Q: What surface does the binder cover? The target is a Tox-SHH domain-containing protein from Candidatus Nucleicultrix amoebiphila, and the binder is a 93-residue minibinder.

Target sequence: MGEYRHTGGHHVHAKKAFEGHINYDPKKGFSISNEYMKSLGIDHLKVTSTQRRLFGELAKSGKPNTLKEHTRIAVESLVSGGEGKLTYNQARNIVSKSLKSLKAANVKTPTTIPWNS

Starting binder: QRRRMRRIRRLARLIDRLSDEEEAAAAANSSALSARLLDIVQGGYGSYMLEYYALEDREDELSDDHPALVRLERGMRRFIRILRLVRRIRRNQ

Here is the predicted structure of the unmutated complex.
């Protein structure tokens, strides 16, 4: 896991959330590789599908579109979408590194809710 | 003054370094003990660092002795002791 340009695969914080953000570079987004997910038996499509469902719930909730909510969604998508192949501890560890990467780049606020058009 | 938050930032940098060392060691060793130690490291790291980032975002709202900051600092210091113990266990294998 690391920068998307090296790993490919799945952006831990959805890259669409930060479209148009001046400091966001999706190539530097913290990601888990397809090889990593496959080695654990994780279906990348189920992770993305869970992510999309949870962002749909955020959009309907009336809650503000915050990095905190996106971080919660990132954890939930890995645990639930990964069908328990990642423990809660492992998912939170991965998401913490992704959040660290965003904060280091001064990307503190999402610009949009992904898949909400 | 934000003296507690400054100490917490220093603890966060130390946790980053120690946790990275243990993850690197685990990548080089696939034993059952190594996997157990890694789970401890990853669990604590995720718990304290996510809380740290949440409170950092609210720094201007929080007094220096706010209970959440006091709890976080205490927890981070305890976790550093755990990380050092994990390193000792790994080195004694």
């Amino acid at each position: 896991m690391g920068e998307y340009r090296h790993t490919g695969g799945h952006h831990v914080h959805a890259k669409k959330a930060f479209e148009g953000h001046i400091n966001y570079d999706p190539k530097k987004g913290f990601s888990i590789s397809n090889e990593y997910m496959k080695s654990l038996g994780i279906d990348h499509l189920k992770v993305t599908s869970t992510q999309r469902r949870l962002f749909g719930e955020l959009a309907k909730s009336g809650k503000p579109n915050t990095l905190k909510e996106h971080t919660r969604i990132a954890v939930e998508s890995l645990v639930s979408g990964g069908e328990g192949k990642l423990t809660y501890n492992q998912a939170r560890n991965i998401v913490s590194k992704s959040l660290k990467s965003l904060k280091a780049a001064n990307v503190k606020t999402p610009t949009t809710i992904p898949w909400n058009s | 003054q934000r003296r507690r938050m400054r100490r917490i930032r220093r603890l966060a940098r130390l946790i980053d370094r120690l946790s990275d060392e243990e993850e690197a060691a685990a990548a080089a060793n696939s034993s059952a003990l190594s996997a157990r130690l890694l789970d401890i490291v990853q669990g604590g790291y995720g718990s304290y660092m996510l809380e740290y980032y949440a409170l950092e975002d609210r720094e201007d709202e929080l007094s220096d002795d706010h209970p959440a900051l006091v709890r976080l600092e205490r927890g981070m210091r305890r976790f550093i002791r755990i990380l050092r113990l994990v390193r000792r266990i790994r080195r004694n294998q």

A: It covers a lysine-rich helical face running from target R92 to K103. The binder's first helix offers D16 and E23 to the lysines, while its second helix supplies the remaining main contacts. The structures are predictions, and every binding change comes from a computational model judging them, not from measurement. Each mutant is compared with the parent, the best design so far.

Q: Is the E23M mutant predicted to bind more tightly than the parent?

A: No, predicted binding is weaker. Binder E23 forms a salt bridge with target K97, whereas methionine only grazes N93 and K97. Losing the charge pair probably explains the drop.

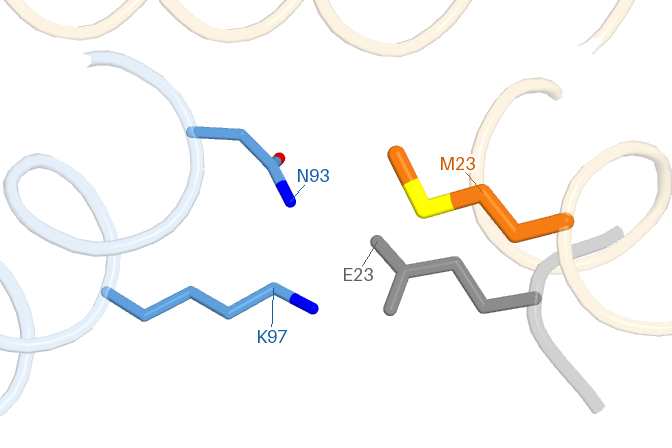
E23M near target N93 and K97, with the old side chain gray, the new one orange and target residues blue. These views use one predicted model apiece and draw its polar contacts as dashes; a bond that most other predictions lack is treated as absent in the text.

Q: What does Q42E, in the second helix, do to the modelled strength of the complex?

A: It weakens it. Glutamine and glutamate both rest against target N93, but elsewhere binder D16 stops packing against target K100. The contacts leave the connection unclear, though an extra acid evidently need not suit a basic surface.

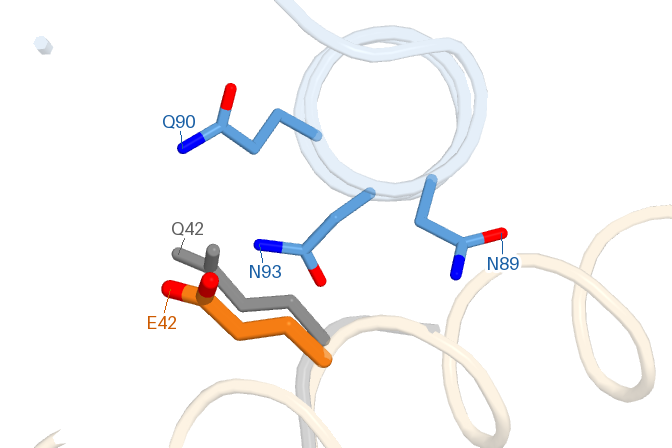
Q42E with target N89, Q90 and N93.

Q: Does Y53K reduce the binder's predicted affinity?

A: Yes, sharply. Binder Y53 lies against target L99, K100 and K103, where its ring can cover the leucine and the lysines' hydrocarbon stems. The mutant has no reliable docked position. It probably misses that ring, and the added positive charge may also hurt.

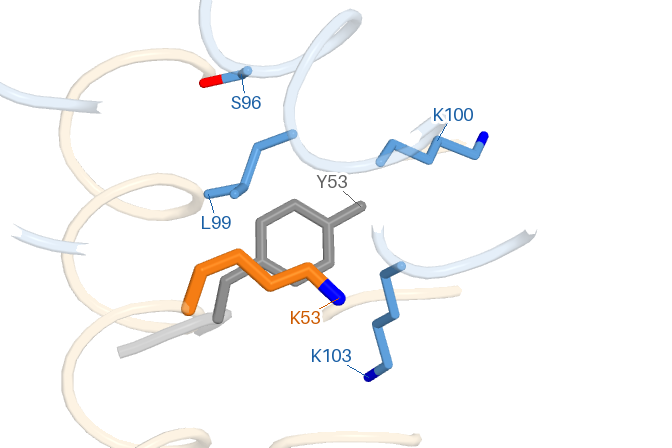
Y53K with target S96, L99, K100 and K103.

Q: Is S47R a predicted upgrade for binding?

A: No, it's a sideways move. Serine and arginine both merely brush target R92, suggesting that binder position 47 is peripheral.

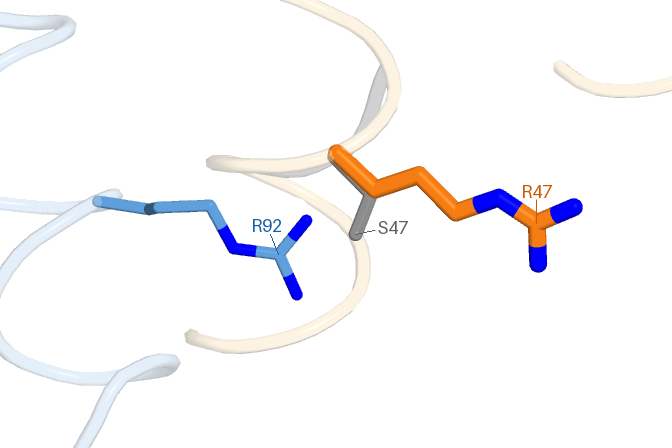
S47R beside target R92.

Q: Is the binder expected to bind worse after Y53E?

A: Yes, far worse. Glutamate might seem a match for target K100 and K103, but the model finds no dependable pose. With both charges faring badly, the likely common cause is loss of the tyrosine's broad packing surface.

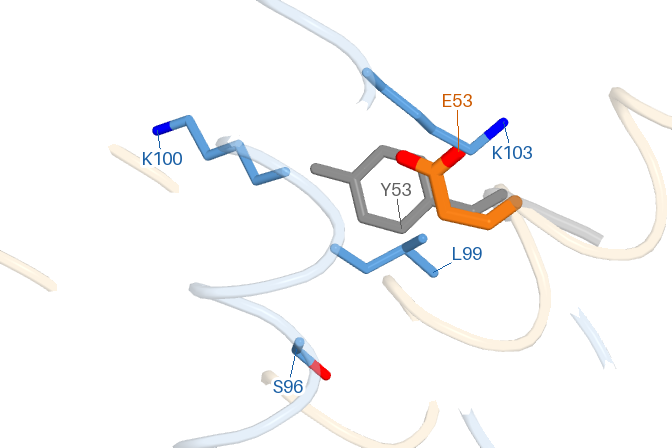
Y53E, laid onto the parent's pose, with target S96, L99, K100 and K103.

Q: Does L50Y tighten predicted binding?

A: No, it loosens it. Binder L50 nestles against target R92 and S96, while tyrosine gives up both and reaches T71. The larger ring seems to fit the original spot poorly.

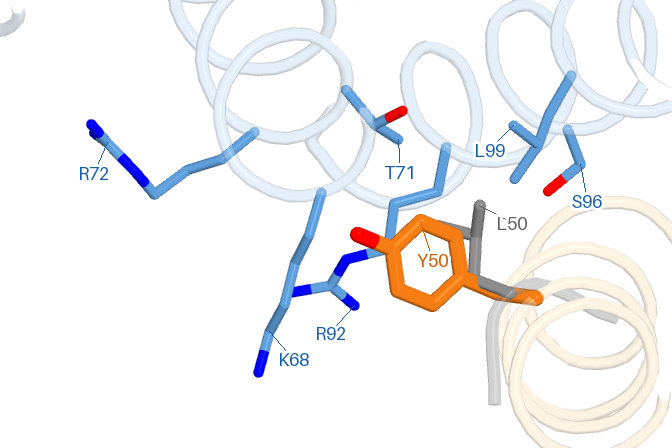
L50Y with target K68, T71, R72, R92, S96 and L99.

Q: How does D39R affect the complex's computed strength?

A: It does nothing notable. Binder D39 only skims target T87 and N89, and arginine makes no lasting contact, so there appears to be little to lose in this parent.

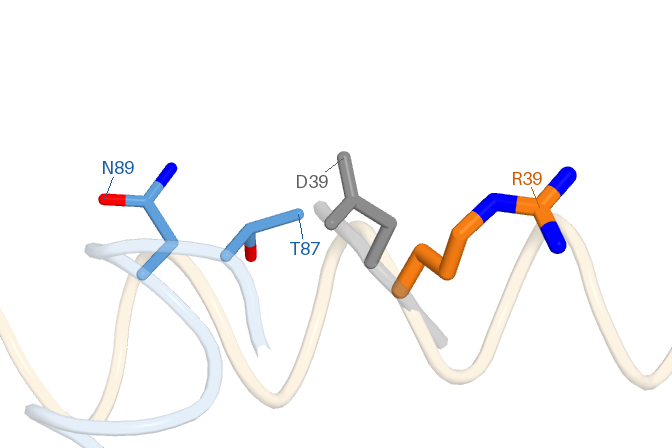
D39R near target T87 and N89.

Q: Does D57K lower the expected affinity?

A: Yes, greatly. Binder D57 forms a salt bridge with target K103, and the mutant cannot be placed with confidence. The substitution presumably turns attraction into repulsion.

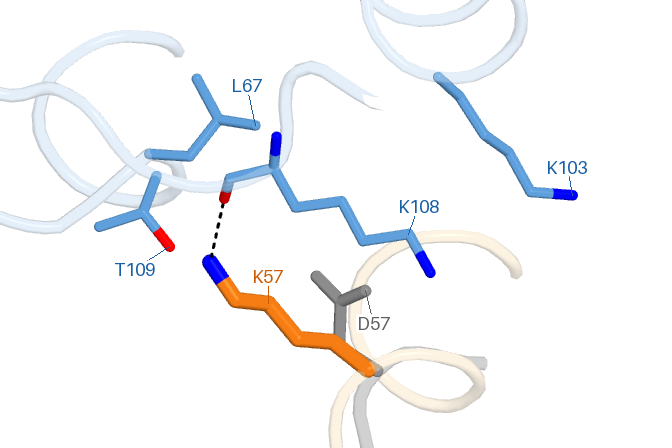
D57K with target L67, K103, K108 and T109.

Q: Is G46Q an upgrade in the predictions?

A: No, it's a steep downgrade. Binder G46 sits in light contact with target R92, N93 and S96, and with glutamine the docking becomes uncertain. Having no side chain probably lets glycine bring the two helices close.

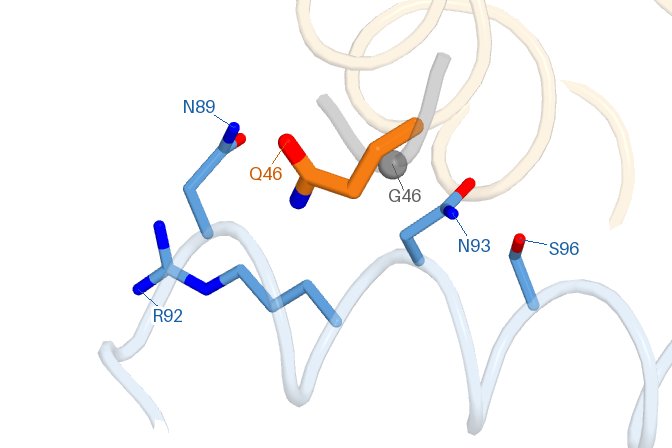
G46Q with target N89, R92, N93 and S96.

Q: Does M49H make this a worse binder in the model?

A: Yes, much worse. Binder M49 has only glancing contact with target S96, yet histidine leaves no trustworthy pose. So small a contact doesn't explain so large a loss.

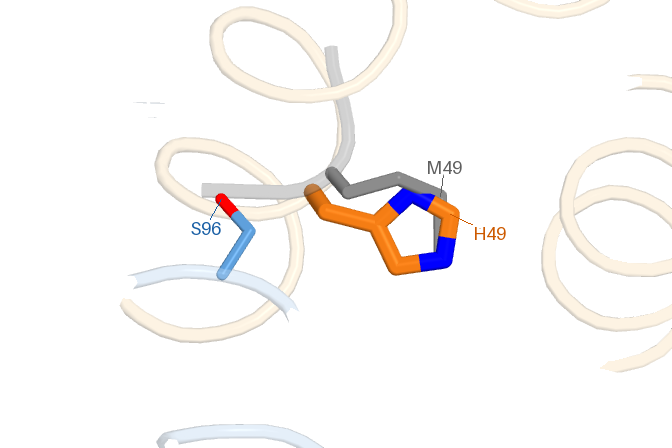
M49H beside target S96.

Q: Is the A54F mutant expected to bind more tightly?

A: Yes, predicted binding is tighter. Binder A54 has no consistent contact, whereas phenylalanine reaches target K68, T71 and L99. The ring probably buries nonpolar surface that alanine leaves uncovered. This mutant becomes the parent.

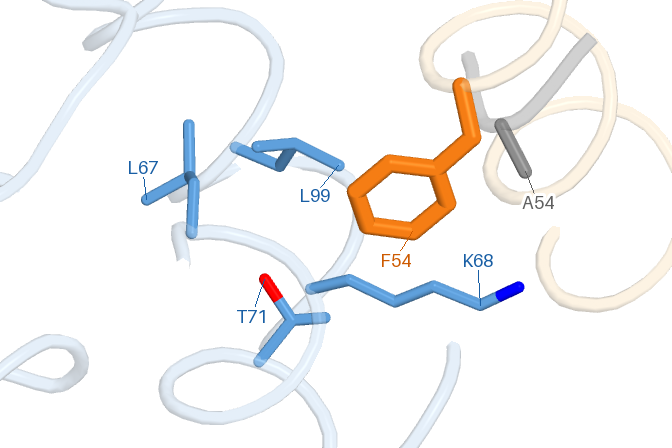
A54F with target L67, K68, T71 and L99.

Q: What does Y45T do to the predicted strength of the complex?

A: It strengthens it. Binder Y45 leans on target S96, while threonine just grazes N93. The contacts alone don't explain the gain, though less bulk may let the helix settle better. T45 joins F54 in the parent.

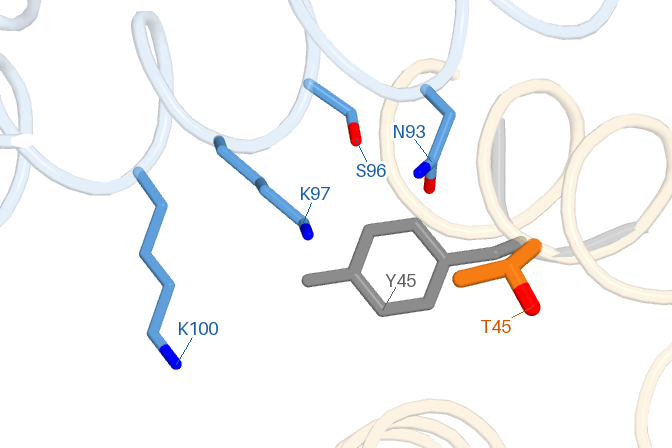
Y45T with target N93, S96, K97 and K100.

Q: Does Y53D reduce modelled affinity?

A: Yes, severely. Aspartate keeps the contact with target L99 and a backbone hydrogen bond to K103, but loses tyrosine's packing against K100 and K103. Binder L50 also stops packing against target R92. As with lysine and glutamate, charge seems a poor replacement for the ring.

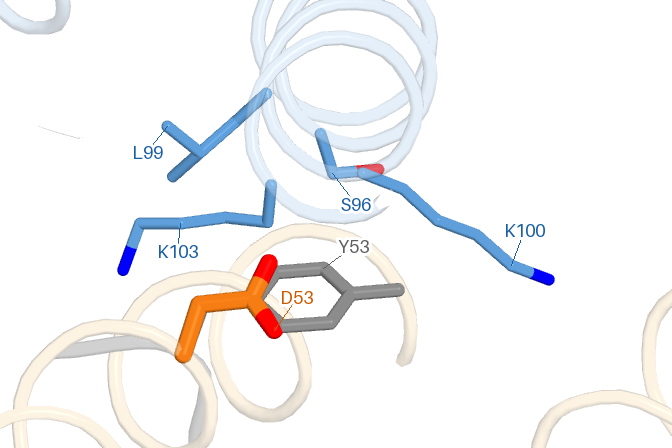
Y53D with target S96, L99, K100 and K103.

Q: Is L50I a computed upgrade over the parent?

A: Yes, it's an upgrade. In this parent, binder L50 meets target R92, S96 and L99, and isoleucine keeps only the latter two. Given tyrosine's result, a compact aliphatic shape may matter more than reach. I50 is carried forward with T45 and F54.

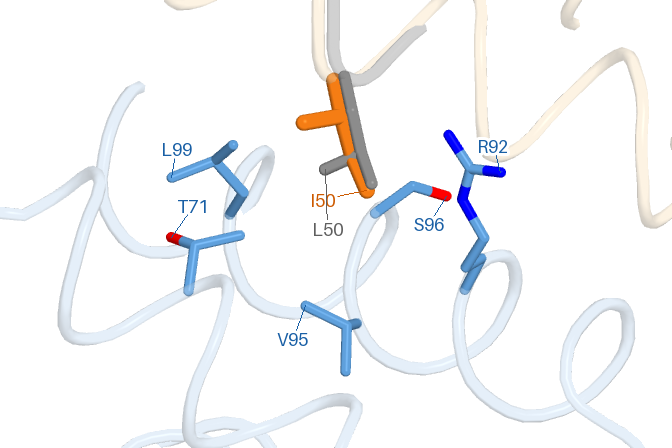
L50I with target T71, R92, V95, S96 and L99.

Q: Is binding predicted to be worse after G46W?

A: Yes, far worse. Where glycine makes only light contact, tryptophan presses against target T71, V75, R92, V95 and S96. However, binder I50 loses its packing on S96 and L99, and binder F54 loses T71. The ring probably wedges the helices apart, consistent with glutamine's poor showing here.

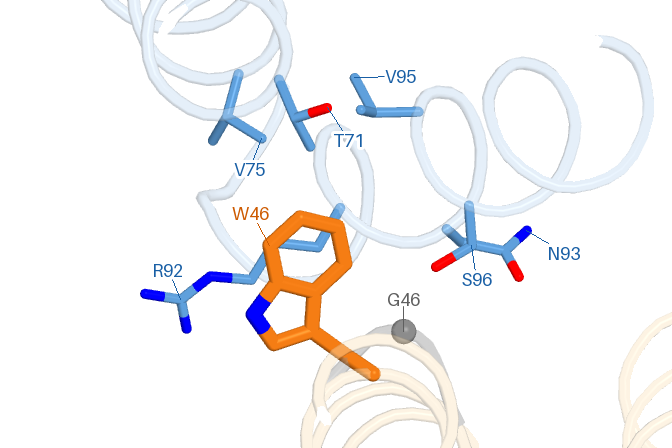
G46W with target T71, V75, R92, N93, V95 and S96.

Q: Does T45Y give tighter predicted binding than the parent?

A: No, it comes out weaker. Tyrosine trades threonine's faint touch on target N93 for renewed packing against S96. The preference for threonine thus holds with I50 present, and T45 stays.

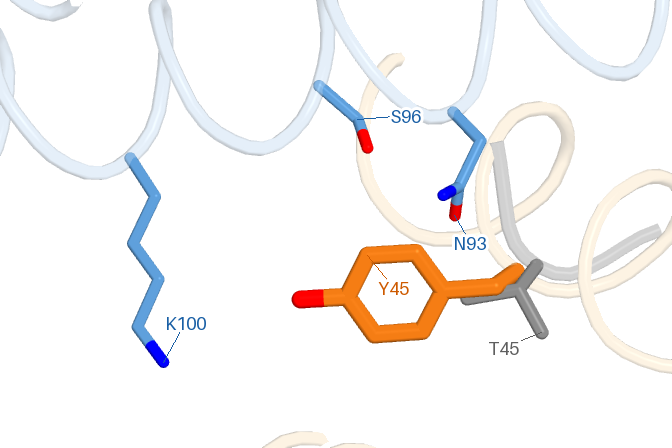
T45Y with target N93, S96 and K100.

Q: Which design is best overall?

A: The one carrying Y45T, L50I and A54F. It is predicted to bind far better than the start, with a confidently modelled interface.

Final binder: QRRRMRRIRRLARLIDRLSDEEEAAAAANSSALSARLLDIVQGGTGSYMIEYYFLEDREDELSDDHPALVRLERGMRRFIRILRLVRRIRRNQ

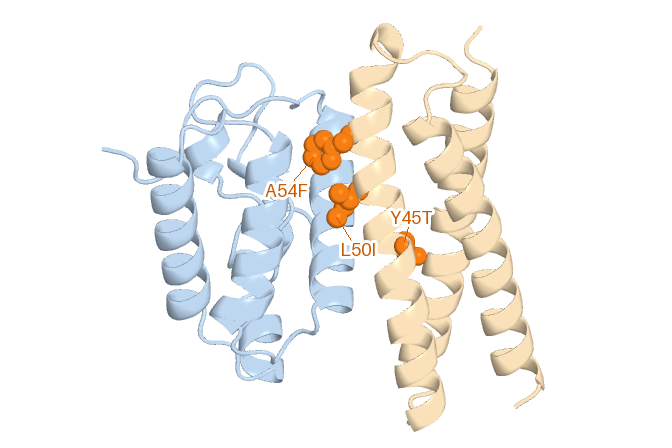
The whole final complex, with the target pale blue, the binder pale orange and the side chains that differ from the start as orange spheres.

Q: What does this target want from a binder?

A: The predictions favor a nonpolar core bordered by well-placed acids. Binder I50, Y53 and F54 gather around target L99, with F54 extending to L67, K68 and T71. That calls for a compact aliphatic side chain at 50 and aromatic rings at 53 and 54.

Around this core, binder D16 pairs with target K100, E23 with K97, and E56 and D57 with K103. Substitutions support the acids at 23 and 57, while the other two are untested. Binder E23 also hydrogen-bonds to target N93, where Q42 packs. Binder D39 hydrogen-bonds to target N89 in the final model, although replacing it earlier makes little difference.

The predictions also favor glycine at binder position 46, threonine over tyrosine at 45, glutamine over glutamate at 42 and methionine over histidine at 49. They argue against charge at 53, lysine at 57, tyrosine at 50 and bulk at 46, even when that bulk adds contacts of its own.